Designing a minibinder for a Kribbella DUF3168 protein

The target was a DUF3168 domain-containing protein from Kribbella.

Target sequence: MALSATRTAIAAALSAVDGVTGYVARPTVWGSGDAVVFLDRLEKVEGVITQATWRIVLLLSGDEGVAIDQLDTLFDPIIEATRSEIFIDSASPELIPSEGGPMTAIVFLARSE

Starting binder: SPLARAQEVYALLKLLSKNPSREVQRALDEHDFYLKRTIRVAAALGLDTKELKELKAEFSKFAAKPTKIFSAHFARERRRRARRRRGGRGRRQ

Structure prediction before any mutation:
Amino acid sequence: MALSATRTAIAAALSAVDGVTGYVARPTVWGSGDAVVFLDRLEKVEGVITQATWRIVLLLSGDEGVAIDQLDTLFDPIIEATRSEIFIDSASPELIPSEGGPMTAIVFLARSE
Amino acid sequence: SPLARAQEVYALLKLLSKNPSREVQRALDEHDFYLKRTIRVAAALGLDTKELKELKAEFSKFAAKPTKIFSAHFARERRRRARRRRGGRGRRQ
Repeated sequence: MALSATRTAIAAALSAVDGVTGYVARPTVWGSGDAVVFLDRLEKVEGVITQATWRIVLLLSGDEGVAIDQLDTLFDPIIEATRSEIFIDSASPELIPSEGGPMTAIVFLARSE
Repeated sequence: SPLARAQEVYALLKLLSKNPSREVQRALDEHDFYLKRTIRVAAALGLDTKELKELKAEFSKFAAKPTKIFSAHFARERRRRARRRRGGRGRRQ
């Protein structure tokens, strides 16, 4: 089981994308383009192997219109950059609670082997 | 058998890849992930994995080609949005 190494590899892969910085822990200042990799769950497959599901929270700019344009720019490069580590199942816009009010984010759900 | 089914899906994906799309690229990626997982399951069960590994290697080389098409699609979408934003004048008068 190499969850910590996998999480680090995912964060590194995300950081290869222009405008994205991947983190294995929530940064002190979480700004636009910052993506934090969370372990979502562990599952057994066929009773013989363990599969990890990841939740990747990418923070976007606060302006909804700009956030949509950011996603259009970033989605395909993120898929390309991370495909050796994970398969991304979905990407959903979400409002993430913060001290300054809700912030726009994209939440990716992904599987690693 | 898992090998036979994987080969059938590969044949279908070859046909679908003649018309590139985001959906076809994602189907290629999903099959690549499925092959990795299937190999790990077979190995954990003590089964022979040679043909599955050979298929995985061949499939991975095939699937790498659509990545360039995906990048071109991404560039086209970016140009379309830039034109739309600039073009409050994209209206025809």

Every structure here was predicted, and every verdict on binding was computed from those models rather than measured.

1. The first candidate carried F33R, in the binder's second helix, and it underperformed the starting design in silico. F33 had rested against the target's Q51, F87, R111, S112 and E113, whereas the variant could not be placed reliably. Arginine probably made a poor substitute for a flat, nonpolar ring, especially beside the target's positive R111.

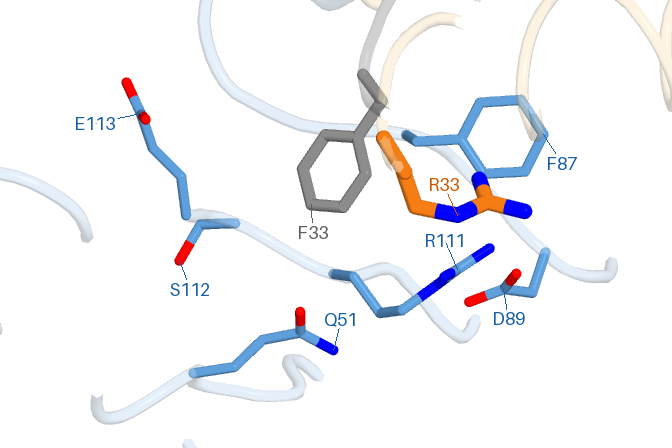
F33R, laid onto the earlier pose near target Q51, F87, R111 and E113, with the old side chain gray, the new one orange and target residues blue. The close-ups each come from a single predicted structure, whose polar contacts are dashed; the text follows the consensus of the predictions, so the two can differ.

2. With R22N and L45M, both in helix 2, predicted binding was about the same. R22 had touched target F75 and formed a salt bridge with D76, while L45 had leaned on target V48. The variant's pose was uncertain, so we could not tell what replaced those contacts. The starting design remained the incumbent.

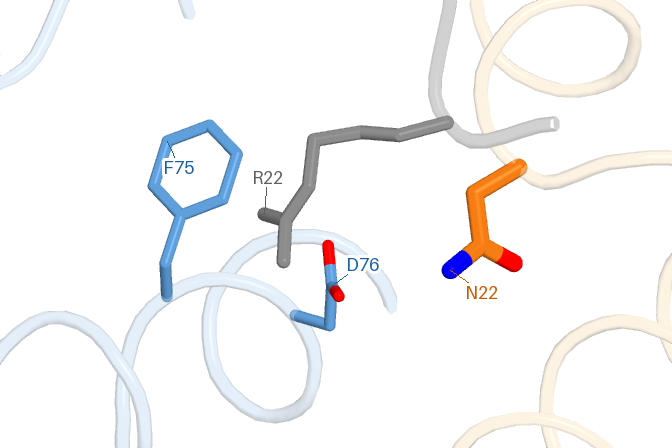
R22N beside target F75 and D76.

3. Pairing R5L in helix 1 with R37I in helix 2 also made little computed difference, and neither swap was kept. Position 5 had no lasting contact either way. R37 had lain against target V45, close to the like charge of R111, while isoleucine touched target E113. The binder's E30 lost its salt bridge to R111, perhaps offsetting any relief from repulsion.

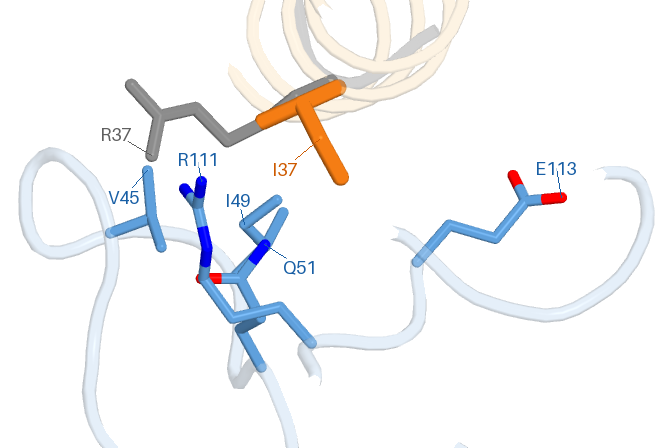
R37I among target V45, I49, Q51, R111 and E113.

4. S71A, in helix 3, outperformed the incumbent by a wide margin in silico and took its place. Serine and alanine both merely grazed target E80. Elsewhere, binder D29 settled against target R83, and the bridge from E30 to target R111 disappeared. These contacts hardly explained such a gain, though alanine's preference for helices may have steadied this part of the binder.

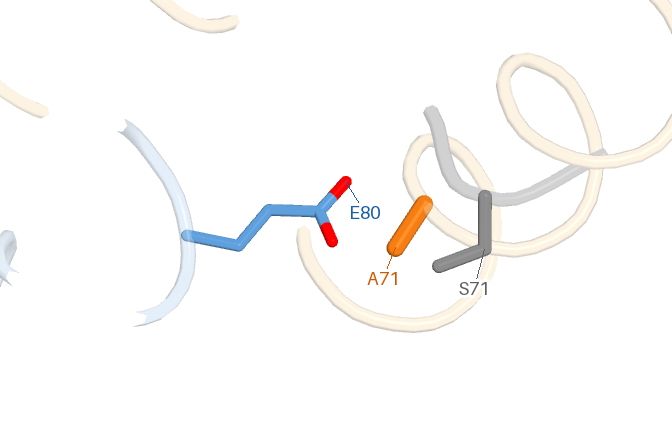
S71A next to target E80.

5. Next came E30K and K36R in helix 2, and the modelled interface deteriorated. Lysine at 30 still touched target F87, but arginine at 36 left target E113 and only brushed R83 and S84. Binder R26 also lost its contact with target F87 and its hydrogen bond to the D89 backbone. This candidate alone could not apportion the blame.

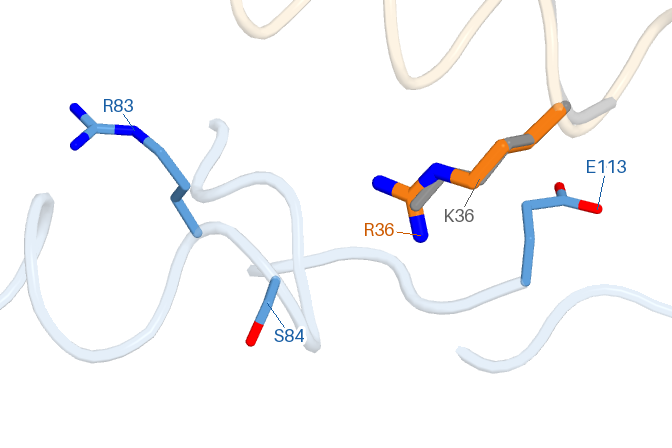
K36R with target R83, S84 and E113.

6. A71N was computed to be highly unfavorable. Where alanine had scarcely reached target E80, asparagine pressed against it and made a hydrogen bond. However, binder Q25 came away from target R83, and binder F74 from D76. The larger side chain may have nudged the helices apart, costing more than the new bond was worth.

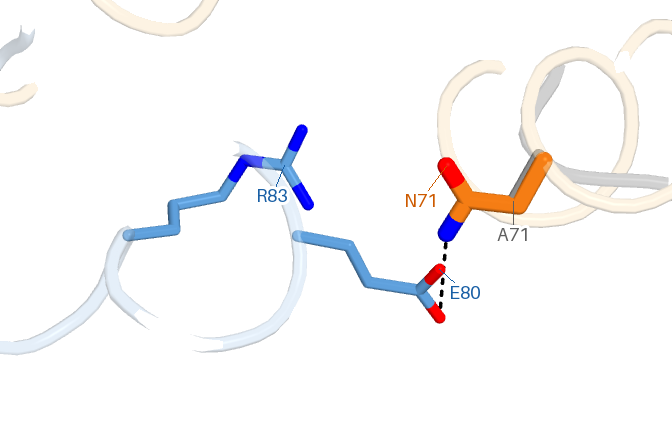
A71N near target E80 and R83.

7. Predicted binding was much weaker with T67V and R85M, both in helix 3. Valine made fuller contact with target R83 than threonine had, but methionine gave up R85's salt bridges to target D69 and D72. The binder's Q25 and D29 also slipped off R83, and its R26 off F87. Losing a positive charge opposite an acidic helix was a plausible cause, though neither swap was tested alone.

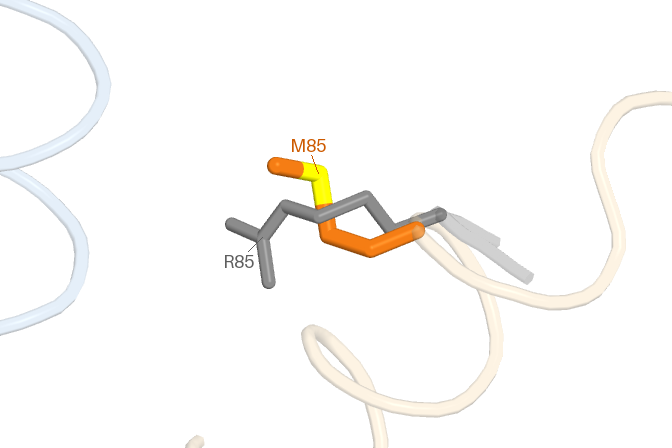
R85M, with the old binder laid onto the new pose and no target residue near enough to draw.

8. The candidate with R37Y in helix 2 and T67S in helix 3 underperformed badly in silico. R37 had contacted target V45, and T67 had just reached target R83, but the variant had no dependable pose. A bulky ring may have fitted poorly at 37, although the serine could also have contributed.

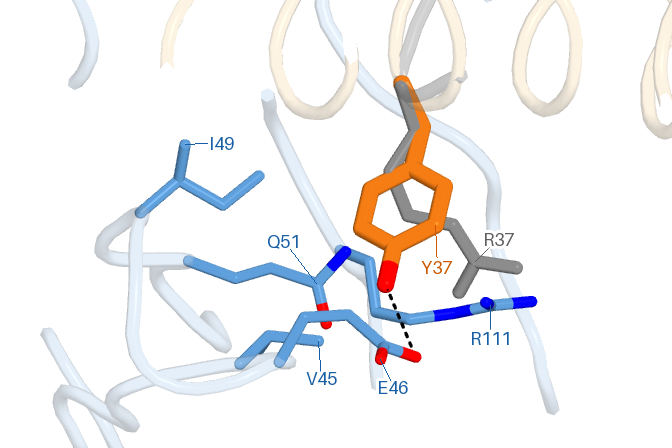
R37Y among target V45, E46, I49, Q51 and R111.

9. With E30K on its own, the modelled interface deteriorated sharply. Lysine kept glutamate's contact with target F87, while binder Q25 lost target R83. The likely problem was charge reversal near target R111, even though the incumbent no longer showed a salt bridge there. E30K could thus have accounted for the decline in candidate 5 without any harm from K36R.

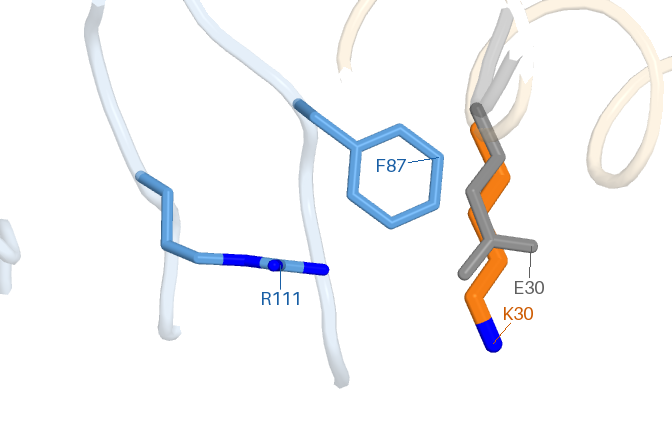
E30K beside target F87 and R111.

10. V41I and L45F enlarged two nonpolar side chains late in helix 2, and the combination was computed to be unfavorable. Isoleucine retained valine's contacts with target E46 and I49 and added V48, which phenylalanine touched just as leucine had. Extra bulk apparently bought nothing on this exposed patch, though the contacts did not explain the loss.

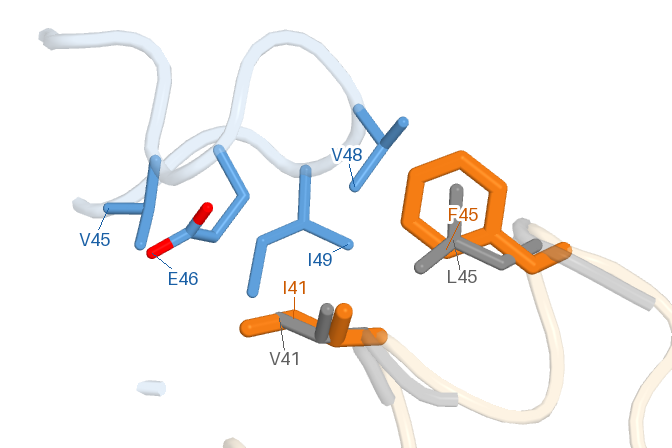
V41I and L45F against target V45, E46, V48 and I49.

11. R37Q gave far weaker predicted binding. Glutamine removed the like charge near target R111, but it lost V45 and only skimmed I49 and Q51. Binder R22 gained packing against target D76, and K36 a salt bridge to E113, while binder R26 lost its hold on F87 and D89 and binder D29 packed less against R83. Removing the repulsion was evidently not enough.

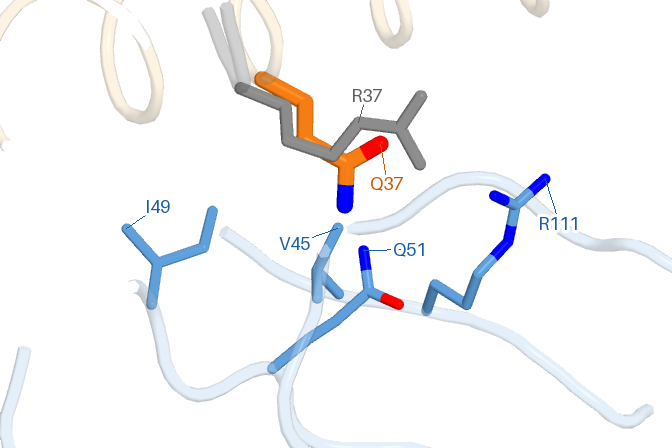
R37Q near target V45, I49, Q51 and R111.

12. When D29W and K36R were combined in helix 2, the candidate heavily underperformed the incumbent in silico. D29 had sat against target F87 and formed a salt bridge with R83, and K36 had touched target E113. The new pose was unreliable. Exchanging a small charge partner for a large ring seemed the likelier culprit, but that swap was never isolated.

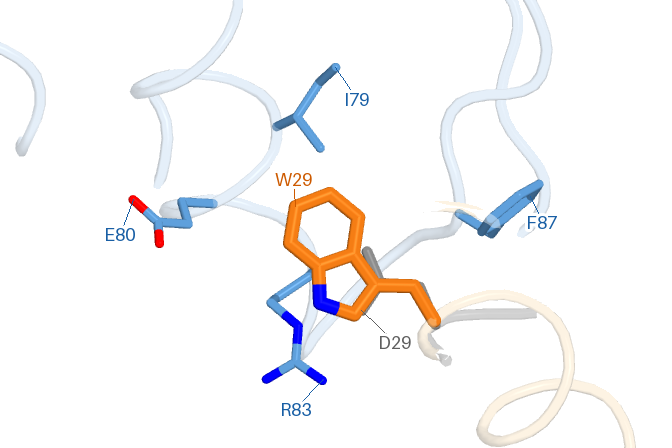
D29W among target I79, E80, R83 and F87.

13. R40M in helix 2 and F74H in helix 3 together proved strongly unfavorable in the computation. R40 had lain along target I49 and E113 and hydrogen-bonded to the T50 backbone, while F74 had covered target D76. No trustworthy pose emerged. Methionine could not donate that hydrogen bond, and histidine offered a smaller, more polar ring, so either might have mattered.

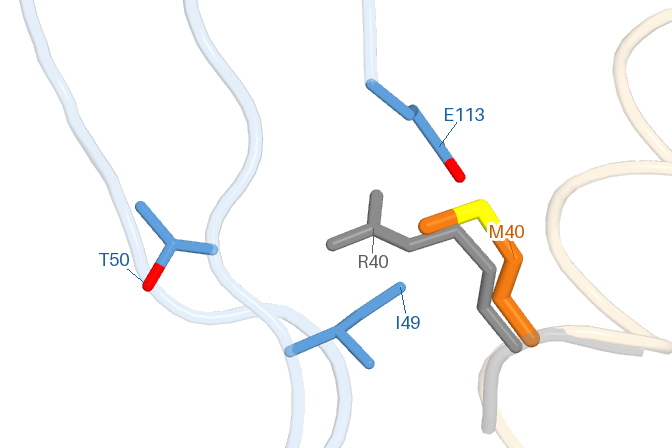
R40M with target I49, T50 and E113.

14. Predicted binding became much weaker with F33L. The model could no longer seat the binder with confidence, although leucine preserved the nonpolar character of the position. Taken with F33R, this suggested that the surface around target Q51, F87 and R111 needed the breadth of an aromatic ring.

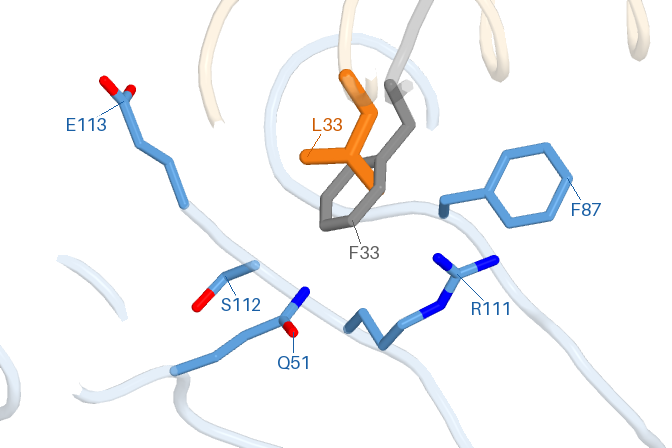
F33L facing target Q51, F87, R111, S112 and E113.

15. R37V left predicted binding essentially unchanged, and the incumbent stayed. Valine lay only lightly against target V45, I49 and Q51, without arginine's repulsion from R111. Binder R85 gained packing on target D69, while Q25 lost R83. Since isoleucine had also been tolerated and glutamine had not, nonpolar surface, which arginine's long stem also supplies, may have mattered more here than charge.

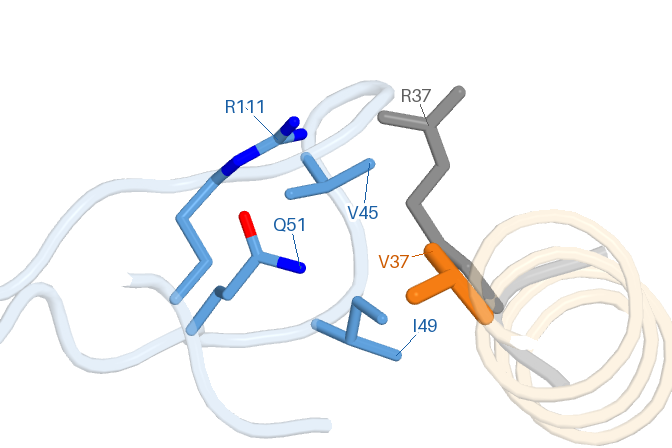
R37V near target V45, I49, Q51 and R111.

16. After R81W, in helix 3, the modelled interface deteriorated severely. R81 had formed a salt bridge with target D72, and the tryptophan variant had no convincing pose. A bulky neutral ring was presumably ill suited to this acidic stretch of the target's helix.

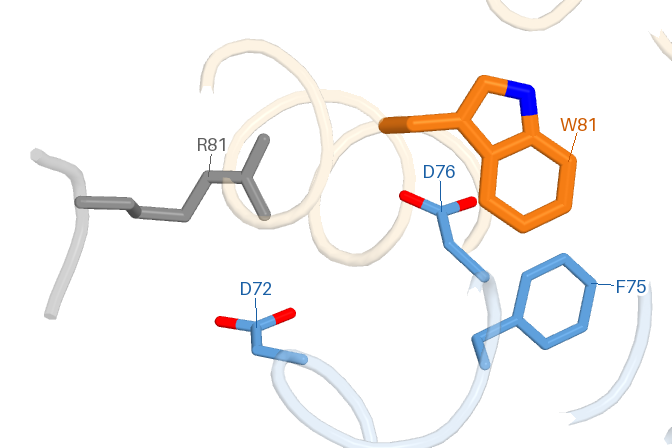
R81W, laid onto the earlier pose, beside target D72, F75 and D76.

17. With R26H in helix 2 and I69R in helix 3, the candidate outperformed the incumbent in silico and replaced it. R26 had touched target F87 and hydrogen-bonded to the backbone of I88 and D89, whereas histidine simply nestled against F87 and D89. Position 69 made no persistent contact before or after. Binder Q25 lost target R83, and R40 lost E113. The compact ring may have suited that strand, or the added charge may have helped indirectly, but the two effects could not be separated.

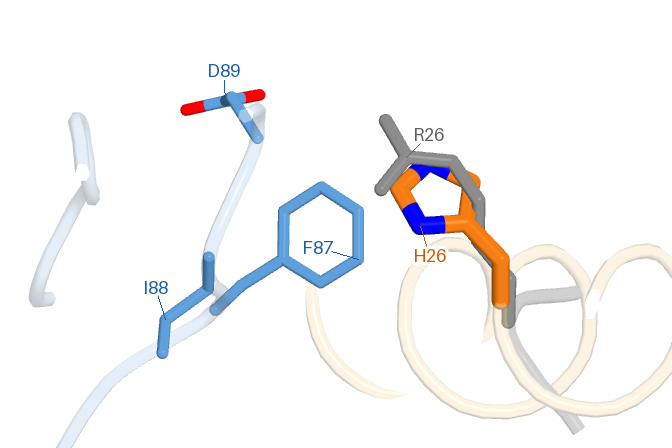
R26H against target F87, I88 and D89.

That candidate was the best overall. It carried S71A, R26H and I69R, its interface was modelled with confidence, and its predicted binding was far stronger than that of the starting design.

Final binder: SPLARAQEVYALLKLLSKNPSREVQHALDEHDFYLKRTIRVAAALGLDTKELKELKAEFSKFAAKPTKRFAAHFARERRRRARRRRGGRGRRQ

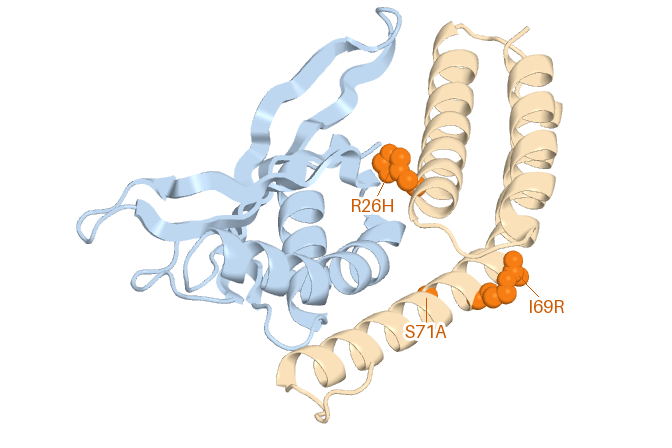
The final complex, with the target pale blue, the binder pale orange and the side chains that differ from the start as orange spheres.

So what did this target want? Along its strands, the predictions favored a binder helix with aromatic F33 over target Q51, F87 and R111, and an acidic E30 nearby. The best design also paired binder D29 with target R83 and K36 with E113, and laid H26 against F87 and D89. Position 37 accepted arginine or a branched nonpolar side chain. Beyond it, binder R40, V41, A44 and L45 covered the patch around target V48 and I49, where the larger pair at 41 and 45 fared worse.

Along the target's acidic helix, the predictions favored keeping the binder's arginines: R22 and R78 reached target D76, R81 met D72, and R85 had bridged to D69 and D72 in an earlier incumbent. Binder F74 lay over D76, and small, nonpolar alanine did best at 71.

The swaps to avoid, by these predictions, were arginine or leucine at 33, lysine at 30, glutamine at 37, asparagine at 71 and tryptophan at 81. Replacing D29, R40, F74 or R85 also looked risky, although each was changed only alongside another swap.